Client: The target is a GntR C-terminal domain-containing protein from Paenalcaligenes hominis: MPDAVILGSSPIDLMNARLVLEPAIAATAAMHASTQDIHSMQDLIERGRQAQTPQEWEHWDSALHQRIGDATHNQLLQYFYRVLSVARSQTEWGRLRQQTLNTKNQQLYSEQHAAILQAIQARAPQEAAECMRTHLHTVKRTLIDGIDL

My starting antibody Fv is: VH: DVQLQESGPSLVKPSQTLSLTCSVTGDSVTSKMWSWIRKFPGNRLEYMGYVSRSGSTTYNPSLKSRISITRDTSKNQYYLDLNSVTTEDTATYYCANLSYGYWGQGTLVTVSA VL: DIVLTQSPATLSVTPGNSVSLSCRASQSVSSLVHWYQQKSHESPRLLIKAASTLDSGIPSRFSGSGSGTDFTLSINSVETEDFGMYFCQQEPETISTFGGGTKLEIK

In silico complex, binder last:
Amino acid sequence: MPDAVILGSSPIDLMNARLVLEPAIAATAAMHASTQDIHSMQDLIERGRQAQTPQEWEHWDSALHQRIGDATHNQLLQYFYRVLSVARSQTEWGRLRQQTLNTKNQQLYSEQHAAILQAIQARAPQEAAECMRTHLHTVKRTLIDGIDL
Amino acid sequence: DVQLQESGPSLVKPSQTLSLTCSVTGDSVTSKMWSWIRKFPGNRLEYMGYVSRSGSTTYNPSLKSRISITRDTSKNQYYLDLNSVTTEDTATYYCANLSYGYWGQGTLVTVSA
Amino acid sequence: DIVLTQSPATLSVTPGNSVSLSCRASQSVSSLVHWYQQKSHESPRLLIKAASTLDSGIPSRFSGSGSGTDFTLSINSVETEDFGMYFCQQEPETISTFGGGTKLEIK
């Protein structure tokens, strides 16, 4: 059963936790991702690009970030991202996604995902972290702060 | 409007390669993920695999040693090759993009000696 | 592998009555369960995306619900054009799977 404390986290707390953890996860994935990991990440990005509903987008976005965590091949980092994934399943996060996702920011997120993967494929950990950080700031501005891009 | 149209032989002999073409109009073969789906007698549907926007492919594990999906951007087509067919491969074959709900008309391929 | 079991295999209904079609997953899945209609000699037609989102152009008499392992397609006041096969599909991270279908036929 998911921890009720994790499911009770605010979307702001979730984004702040993601900003602390996910850039470092992306950097680690750049060092350790297999060819199969990279292929899987590419497929997940494509599925997100084609998502027709916020629910589909959320599913593929969460799956991509989990696969980046898996590509660290570090069980503790994988577990930490799984905690964030549980927090993402909360109703308030889903509601904000449904209210804020549009064609323009979905396209932008997809291009940012491609940039993260490109850095991982190039084995550039500092670049992967920066691309992830840039992406998460964009998500925070559009989803939490309601800024239209 | 996006349209998908399958073409290829309606009869293939066992042990041969089944080769089908999907012609895409109203969109680019490089702009979306494109899939092959088949429907067996008795109405069972099977997702066979897809080619991504980048050209990479993902296949149903039950078929991975026999299946190849390729594309030709100049003709705006993508292709199915299924090697070493048996009568169990008799089915209606569809090209598709499930995310957008695009389906071709389907083509029946019978595998028979 | 996740198996989708659709029931009943055949459902006979008089036009004007309402029906519900069941799709059960062998284990919990995301809400990325989609519903398709296929009439004789036609291609499948997308009805419902992500369990409950009606696709563009689909009549409002169709609706979807469910989560976890149990998903339902409902048709309020069945019309003669609605007879045919109905399939559910779940969309995992790799290759999609389909249910075995429910045939909706005139009583």

Where do they meet?

Consultant: On a mostly helical patch of the target that includes Asp43, Glu46, Arg47, Gln50, Glu56 and Trp60. Binder residues carry HC for heavy chain or LC for light, unprefixed residues are the target's, and numbering is sequential along each chain. The complexes are modelled, so structures and outcomes alike are predictions rather than measurements.

Client: What does LC Ala50Thr do to affinity?

Consultant: It raises predicted affinity. In CDR-L2, alanine only grazes the target, whereas threonine hydrogen-bonds to Thr53 and rests against it and Gln55. A small hydroxyl-bearing side chain seems to suit this polar edge. LC Glu91 also gains a hydrogen bond to Trp60. This becomes the working design.

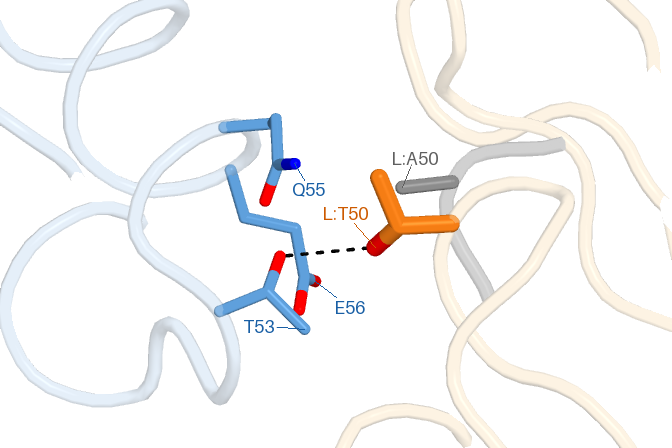
LC Ala50Thr beside Thr53, Gln55 and Glu56, with the old side chain gray, the new one orange and target residues blue. Dashes in these pictures mark polar contacts in a single prediction; the text goes by what most predictions agree on, which may be fewer bonds.

Client: Does HC Ser52Ala + HC Tyr100Leu + LC Leu32Ala + LC Glu91Ser make it a better binder?

Consultant: No, a far worse one in the prediction, with no reliable pose. HC Tyr100 ordinarily lies against Gln50 and Gln52, LC Leu32 against Glu56 and His59, and LC Glu91 against Trp60. Shrinking them together may remove too much contact surface.

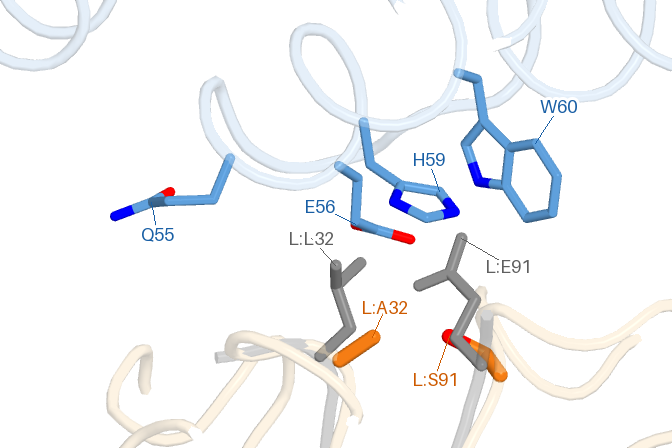
LC Glu91Ser and LC Leu32Ala, overlaid on the earlier pose, near Gln55, Glu56, His59 and Trp60.

Client: With HC Tyr50Leu + HC Arg53Leu + HC Ser99Glu + LC Pro92Phe, is binding tightened or loosened?

Consultant: Greatly loosened, as modelled. No dependable pose shows why, but leucine cannot reproduce HC Tyr50's hydrogen bond to Asp43, and glutamate may be too long where HC Ser99 bonds to Gln50.

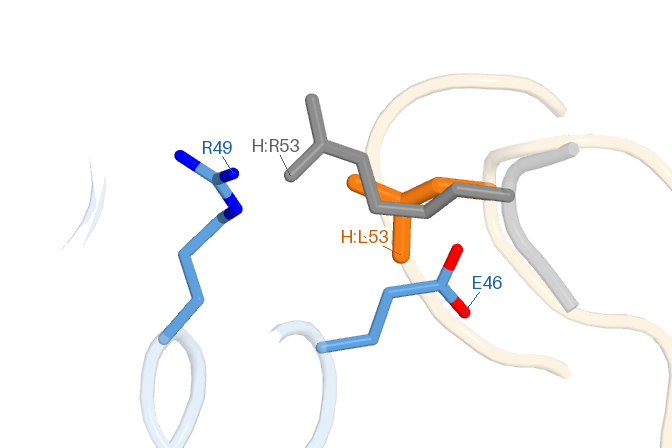
HC Arg53Leu, overlaid on the earlier pose, near Glu46 and Arg49.

Client: Which direction does binding move with LC Glu91Arg?

Consultant: Predicted binding moves sharply downward. This CDR-L3 glutamate sits near the like-charged Glu56, and arginine does form a salt bridge there. However, the packing and hydrogen bond with Trp60 disappear, which suggests they matter more than pairing the charges.

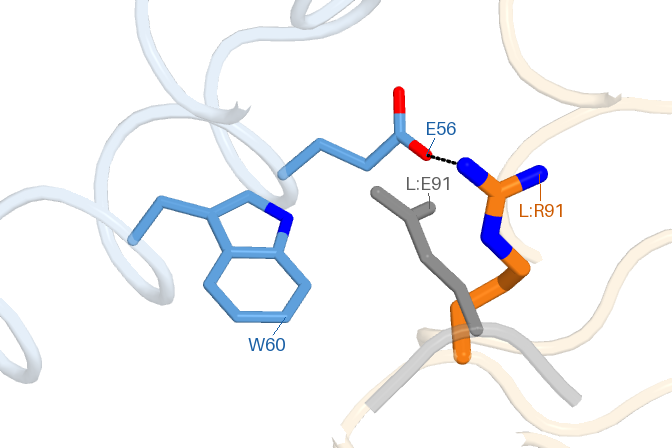
LC Glu91Arg beside Glu56 and Trp60.

Client: Does HC Ser52Leu + HC Asn97Gly + LC Glu91Phe + LC Thr94Val sacrifice binding strength?

Consultant: Yes, much predicted strength is sacrificed. HC Leu52 gains packing against Asp43 and Glu46, and LC Val94 keeps the backbone bond to Arg47. But HC Gly97 loses the hydrogen bond to Gln50, and LC Phe91 the one to Trp60. Added hydrophobic contact apparently fails to compensate.

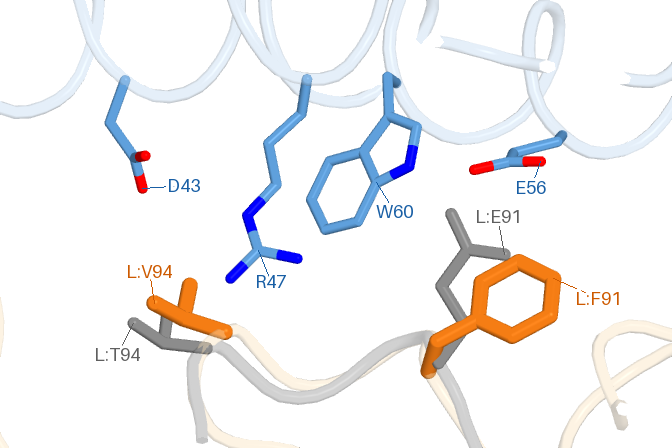
LC Glu91Phe and LC Thr94Val with Asp43, Arg47, Glu56 and Trp60.

Client: Should I worry about binding with HC Tyr50Phe + HC Arg53Gly + HC Thr58His + LC Thr53Ser?

Consultant: Yes, it is predicted to worsen. HC Phe50 lacks the hydroxyl to bond with Asp43, HC Gly53 gives up packing against Glu46 and Arg49, and LC Glu91's bond to Trp60 goes too. HC His58 makes its own bond to Asp43, seemingly not enough to offset these losses.

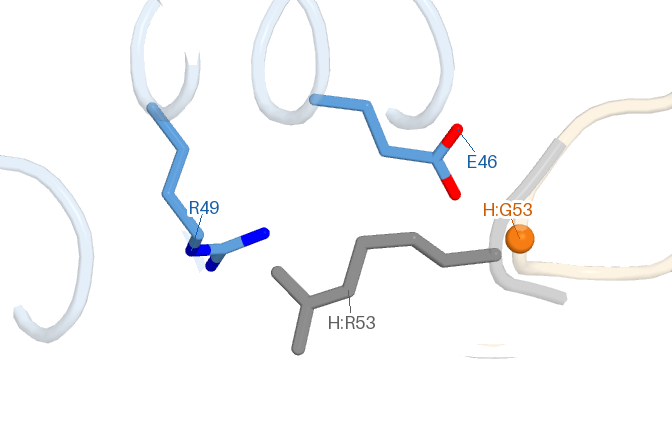
HC Arg53Gly beside Glu46 and Arg49.

Client: What does HC Tyr50Trp + HC Ser56Thr + HC Ser99Asp + HC Tyr100His do to affinity?

Consultant: It greatly reduces expected affinity, and the pose is uncertain. The variant alters a partner of Asp43 and two CDR-H3 partners of Gln50, possibly unsettling both areas, but no single mutation can be blamed.

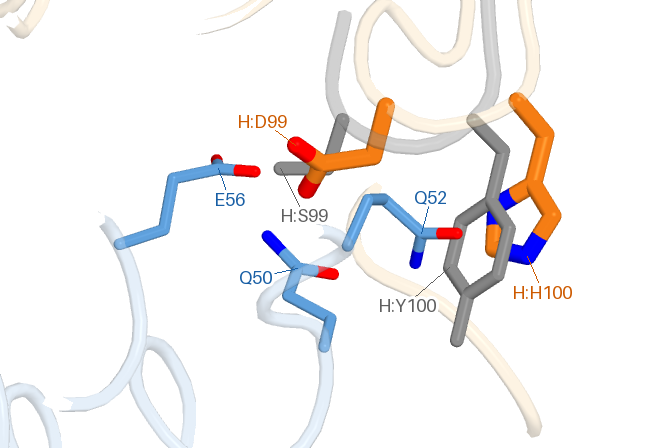
HC Ser99Asp and HC Tyr100His, overlaid on the earlier pose, near Gln50, Gln52 and Glu56.

Client: Does HC Tyr50Asn + HC Ser52Asn + HC Ser56His + HC Tyr100Gln make a better binder?

Consultant: No, it is computed to be far worse, again without a trustworthy pose. The replacements can all hydrogen-bond, but polarity may not substitute for the shape and reach of the tyrosines at Asp43, Gln50 and Gln52.

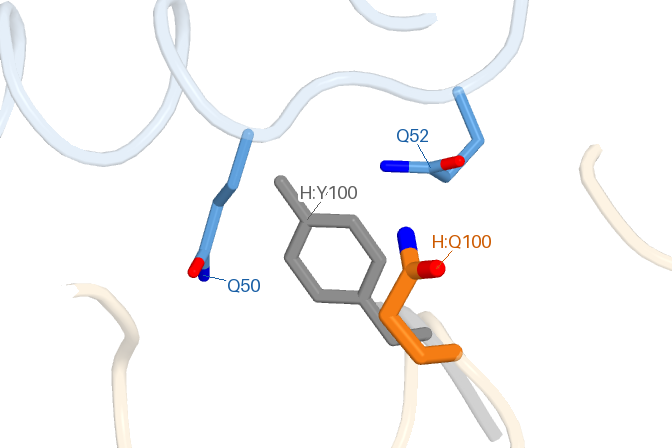
HC Tyr100Gln, overlaid on the earlier pose, near Gln50 and Gln52.

Client: With HC Tyr50Gly alone, is binding tightened or loosened?

Consultant: Much loosened, by the look of the prediction. The hydrogen bond to Asp43 vanishes, and glycine makes no lasting target contact. This isolates the CDR-H2 tyrosine as important, although glycine's flexibility could add to the damage.

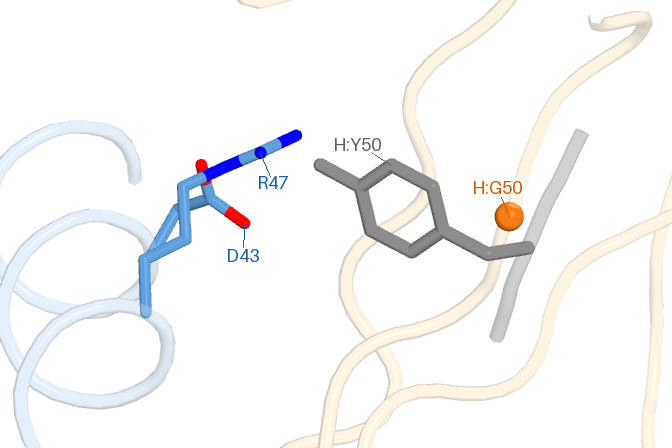
HC Tyr50Gly beside Asp43 and Arg47.

Client: Which direction does binding move with HC Ser54His?

Consultant: Steeply downward, in the model. Both serine and histidine merely brush Glu46, so local contacts don't explain it. Across the interface, LC Glu91 loses its Trp60 bond and LC Pro92 its His59 packing, perhaps reflecting a shifted fit.

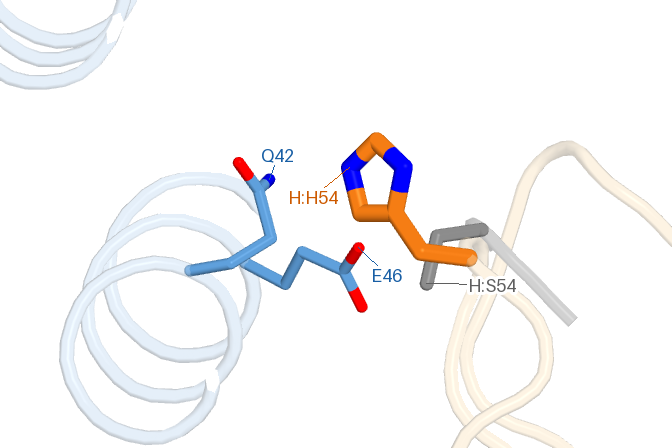
HC Ser54His near Gln42 and Glu46.

Client: Does HC Arg53Phe + HC Ser99Thr + HC Tyr100Asn + LC Glu91Asp sacrifice strength?

Consultant: Yes, a large loss is predicted. HC Phe53 spreads over Asp43, Glu46, Arg47 and Gln50, while LC Asp91 leaves Trp60 for a salt bridge with Arg47. Meanwhile CDR-H3 largely lets go of Gln50, and HC Tyr50 loses its Asp43 bond. The new contacts appear to displace more useful ones.

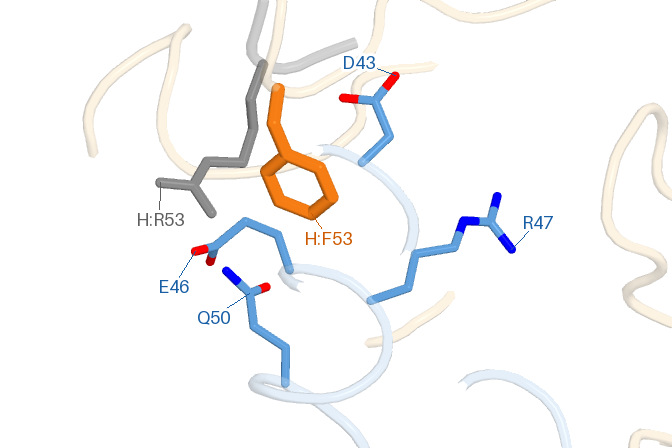
HC Arg53Phe with Asp43, Glu46, Arg47 and Gln50, the old binder overlaid on the new pose.

Client: Should I worry about binding with HC Met33Leu + HC Ser56Gly + LC Pro92Tyr?

Consultant: No, it is predicted to improve. In CDR-H1, HC Leu33 keeps methionine's packing against Arg47 and Gln50, though not Glu46, and HC Gly56 gives up only glancing contacts. LC Tyr92 stays against His59 and adds a backbone hydrogen bond to it. LC Lys49 gains a salt bridge with Glu56, while HC Tyr50 and HC Thr58 engage Asp43 more fully. These additions may explain the gain, and all three mutations enter the working design together.

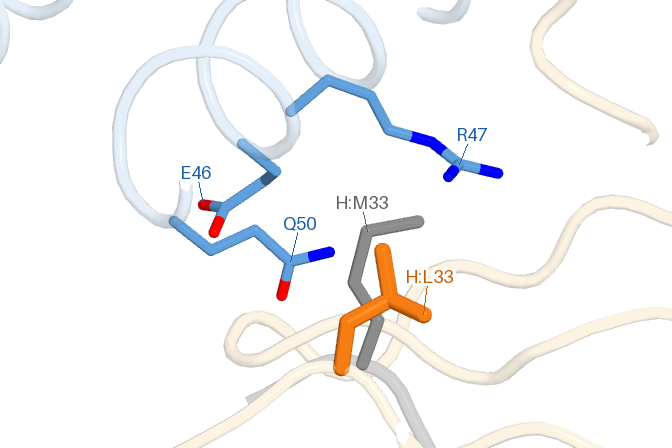
HC Met33Leu beside Glu46, Arg47 and Gln50.

Client: What does HC Arg53Leu + HC Ser54His + HC Thr57Ala + LC Ser96Thr do to affinity?

Consultant: It raises modelled affinity, giving the new working design. HC Leu53 keeps packing against Glu46 without putting a positive charge near Arg49. HC His54 now lies against His39 and Gln42 and hydrogen-bonds to Asp43, which also gains a bond from HC Ser52. HC Ala57 loses a backbone bond to His39, and LC Thr96, like the serine, has no stable target contact. Since HC Ser54His alone hurts the earlier design, its value probably depends on its neighbours.

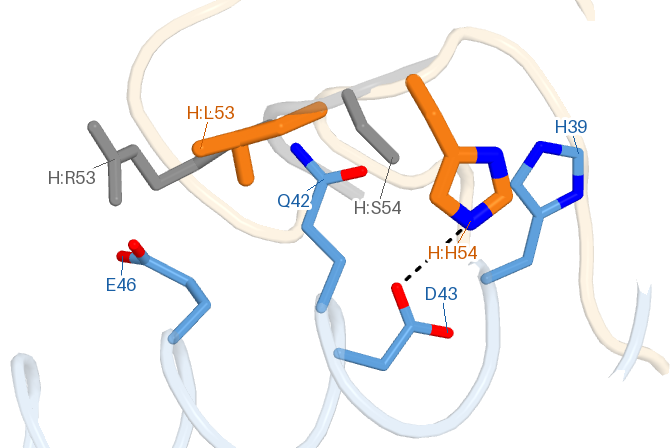
HC Arg53Leu and HC Ser54His with His39, Gln42, Asp43 and Glu46, the old binder overlaid on the new pose.

Client: Does HC Leu33Phe make this a better binder?

Consultant: No, a much worse one by prediction. The ring reaches Asp43, but leucine's backbone bond to Gln50 is gone, and HC Tyr50 loses both its bond and its packing with Asp43. The extra bulk may crowd that tyrosine out.

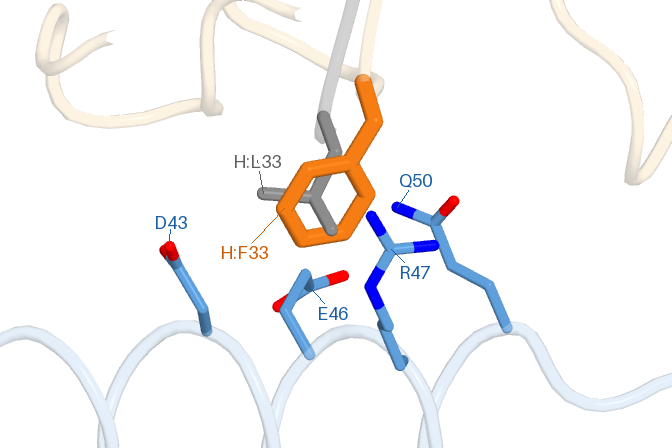
HC Leu33Phe beside Asp43, Glu46, Arg47 and Gln50.

Client: With HC Lys32His + HC Tyr50Asn + HC Ser99Leu + LC Leu32His, is binding tightened or loosened?

Consultant: Severely loosened, the prediction suggests, with no convincing pose. The original residues contact Asp43, Gln50, Glu56 and His59, so the variant probably disturbs both chains' grip at once.

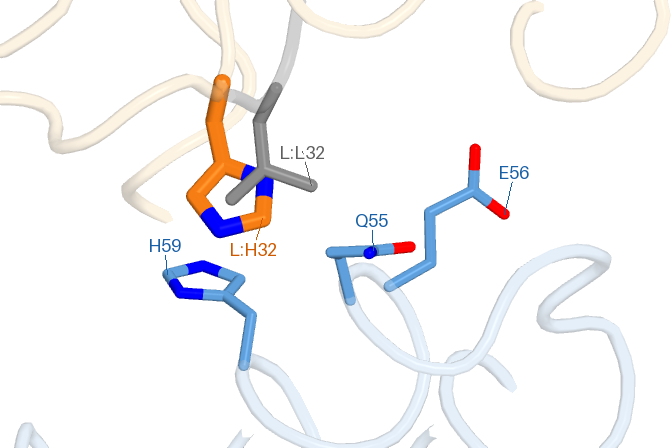
LC Leu32His near Gln55, Glu56 and His59.

Client: Which design comes out best?

Consultant: The one carrying HC Met33Leu + HC Arg53Leu + HC Ser54His + HC Ser56Gly + HC Thr57Ala + LC Ala50Thr + LC Pro92Tyr + LC Ser96Thr. Its interface is confidently modelled, and it is predicted to bind far better than the start: VH: DVQLQESGPSLVKPSQTLSLTCSVTGDSVTSKLWSWIRKFPGNRLEYMGYVSLHGGATYNPSLKSRISITRDTSKNQYYLDLNSVTTEDTATYYCANLSYGYWGQGTLVTVSA VL: DIVLTQSPATLSVTPGNSVSLSCRASQSVSSLVHWYQQKSHESPRLLIKTASTLDSGIPSRFSGSGSGTDFTLSINSVETEDFGMYFCQQEYETITTFGGGTKLEIK

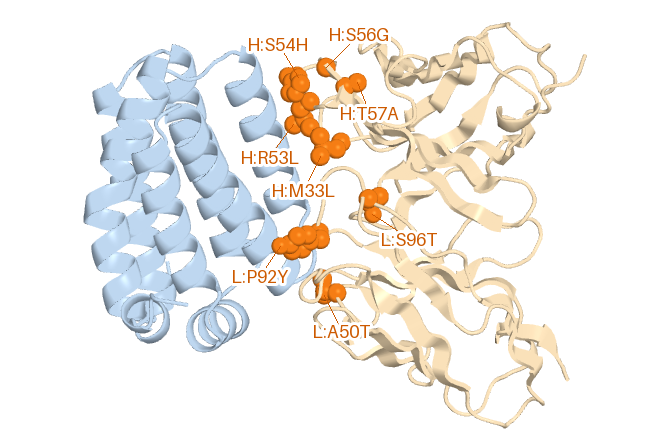
The whole final complex, target pale blue and binder pale orange, with side chains that differ from the start as orange spheres.

Client: So what does this target want from a binder?

Consultant: The predictions favor hydrogen-bonding partners at three places: HC Tyr50, HC Ser52 and HC His54 around Asp43; HC Asn97 and HC Ser99 at Gln50, backed by HC Tyr100's ring; and LC Glu91 at Trp60. They also favor a small polar threonine at LC 50. Leucines at HC 33 and HC 53 and tyrosine at LC 92 fit well, though, like HC His54, they are supported only in combination.

They argue against replacing HC Tyr50, putting an aromatic ring at HC 33, or trading LC Glu91's hold on Trp60 for a salt bridge. New contacts appear to help when those at Asp43, Gln50 and Trp60 survive.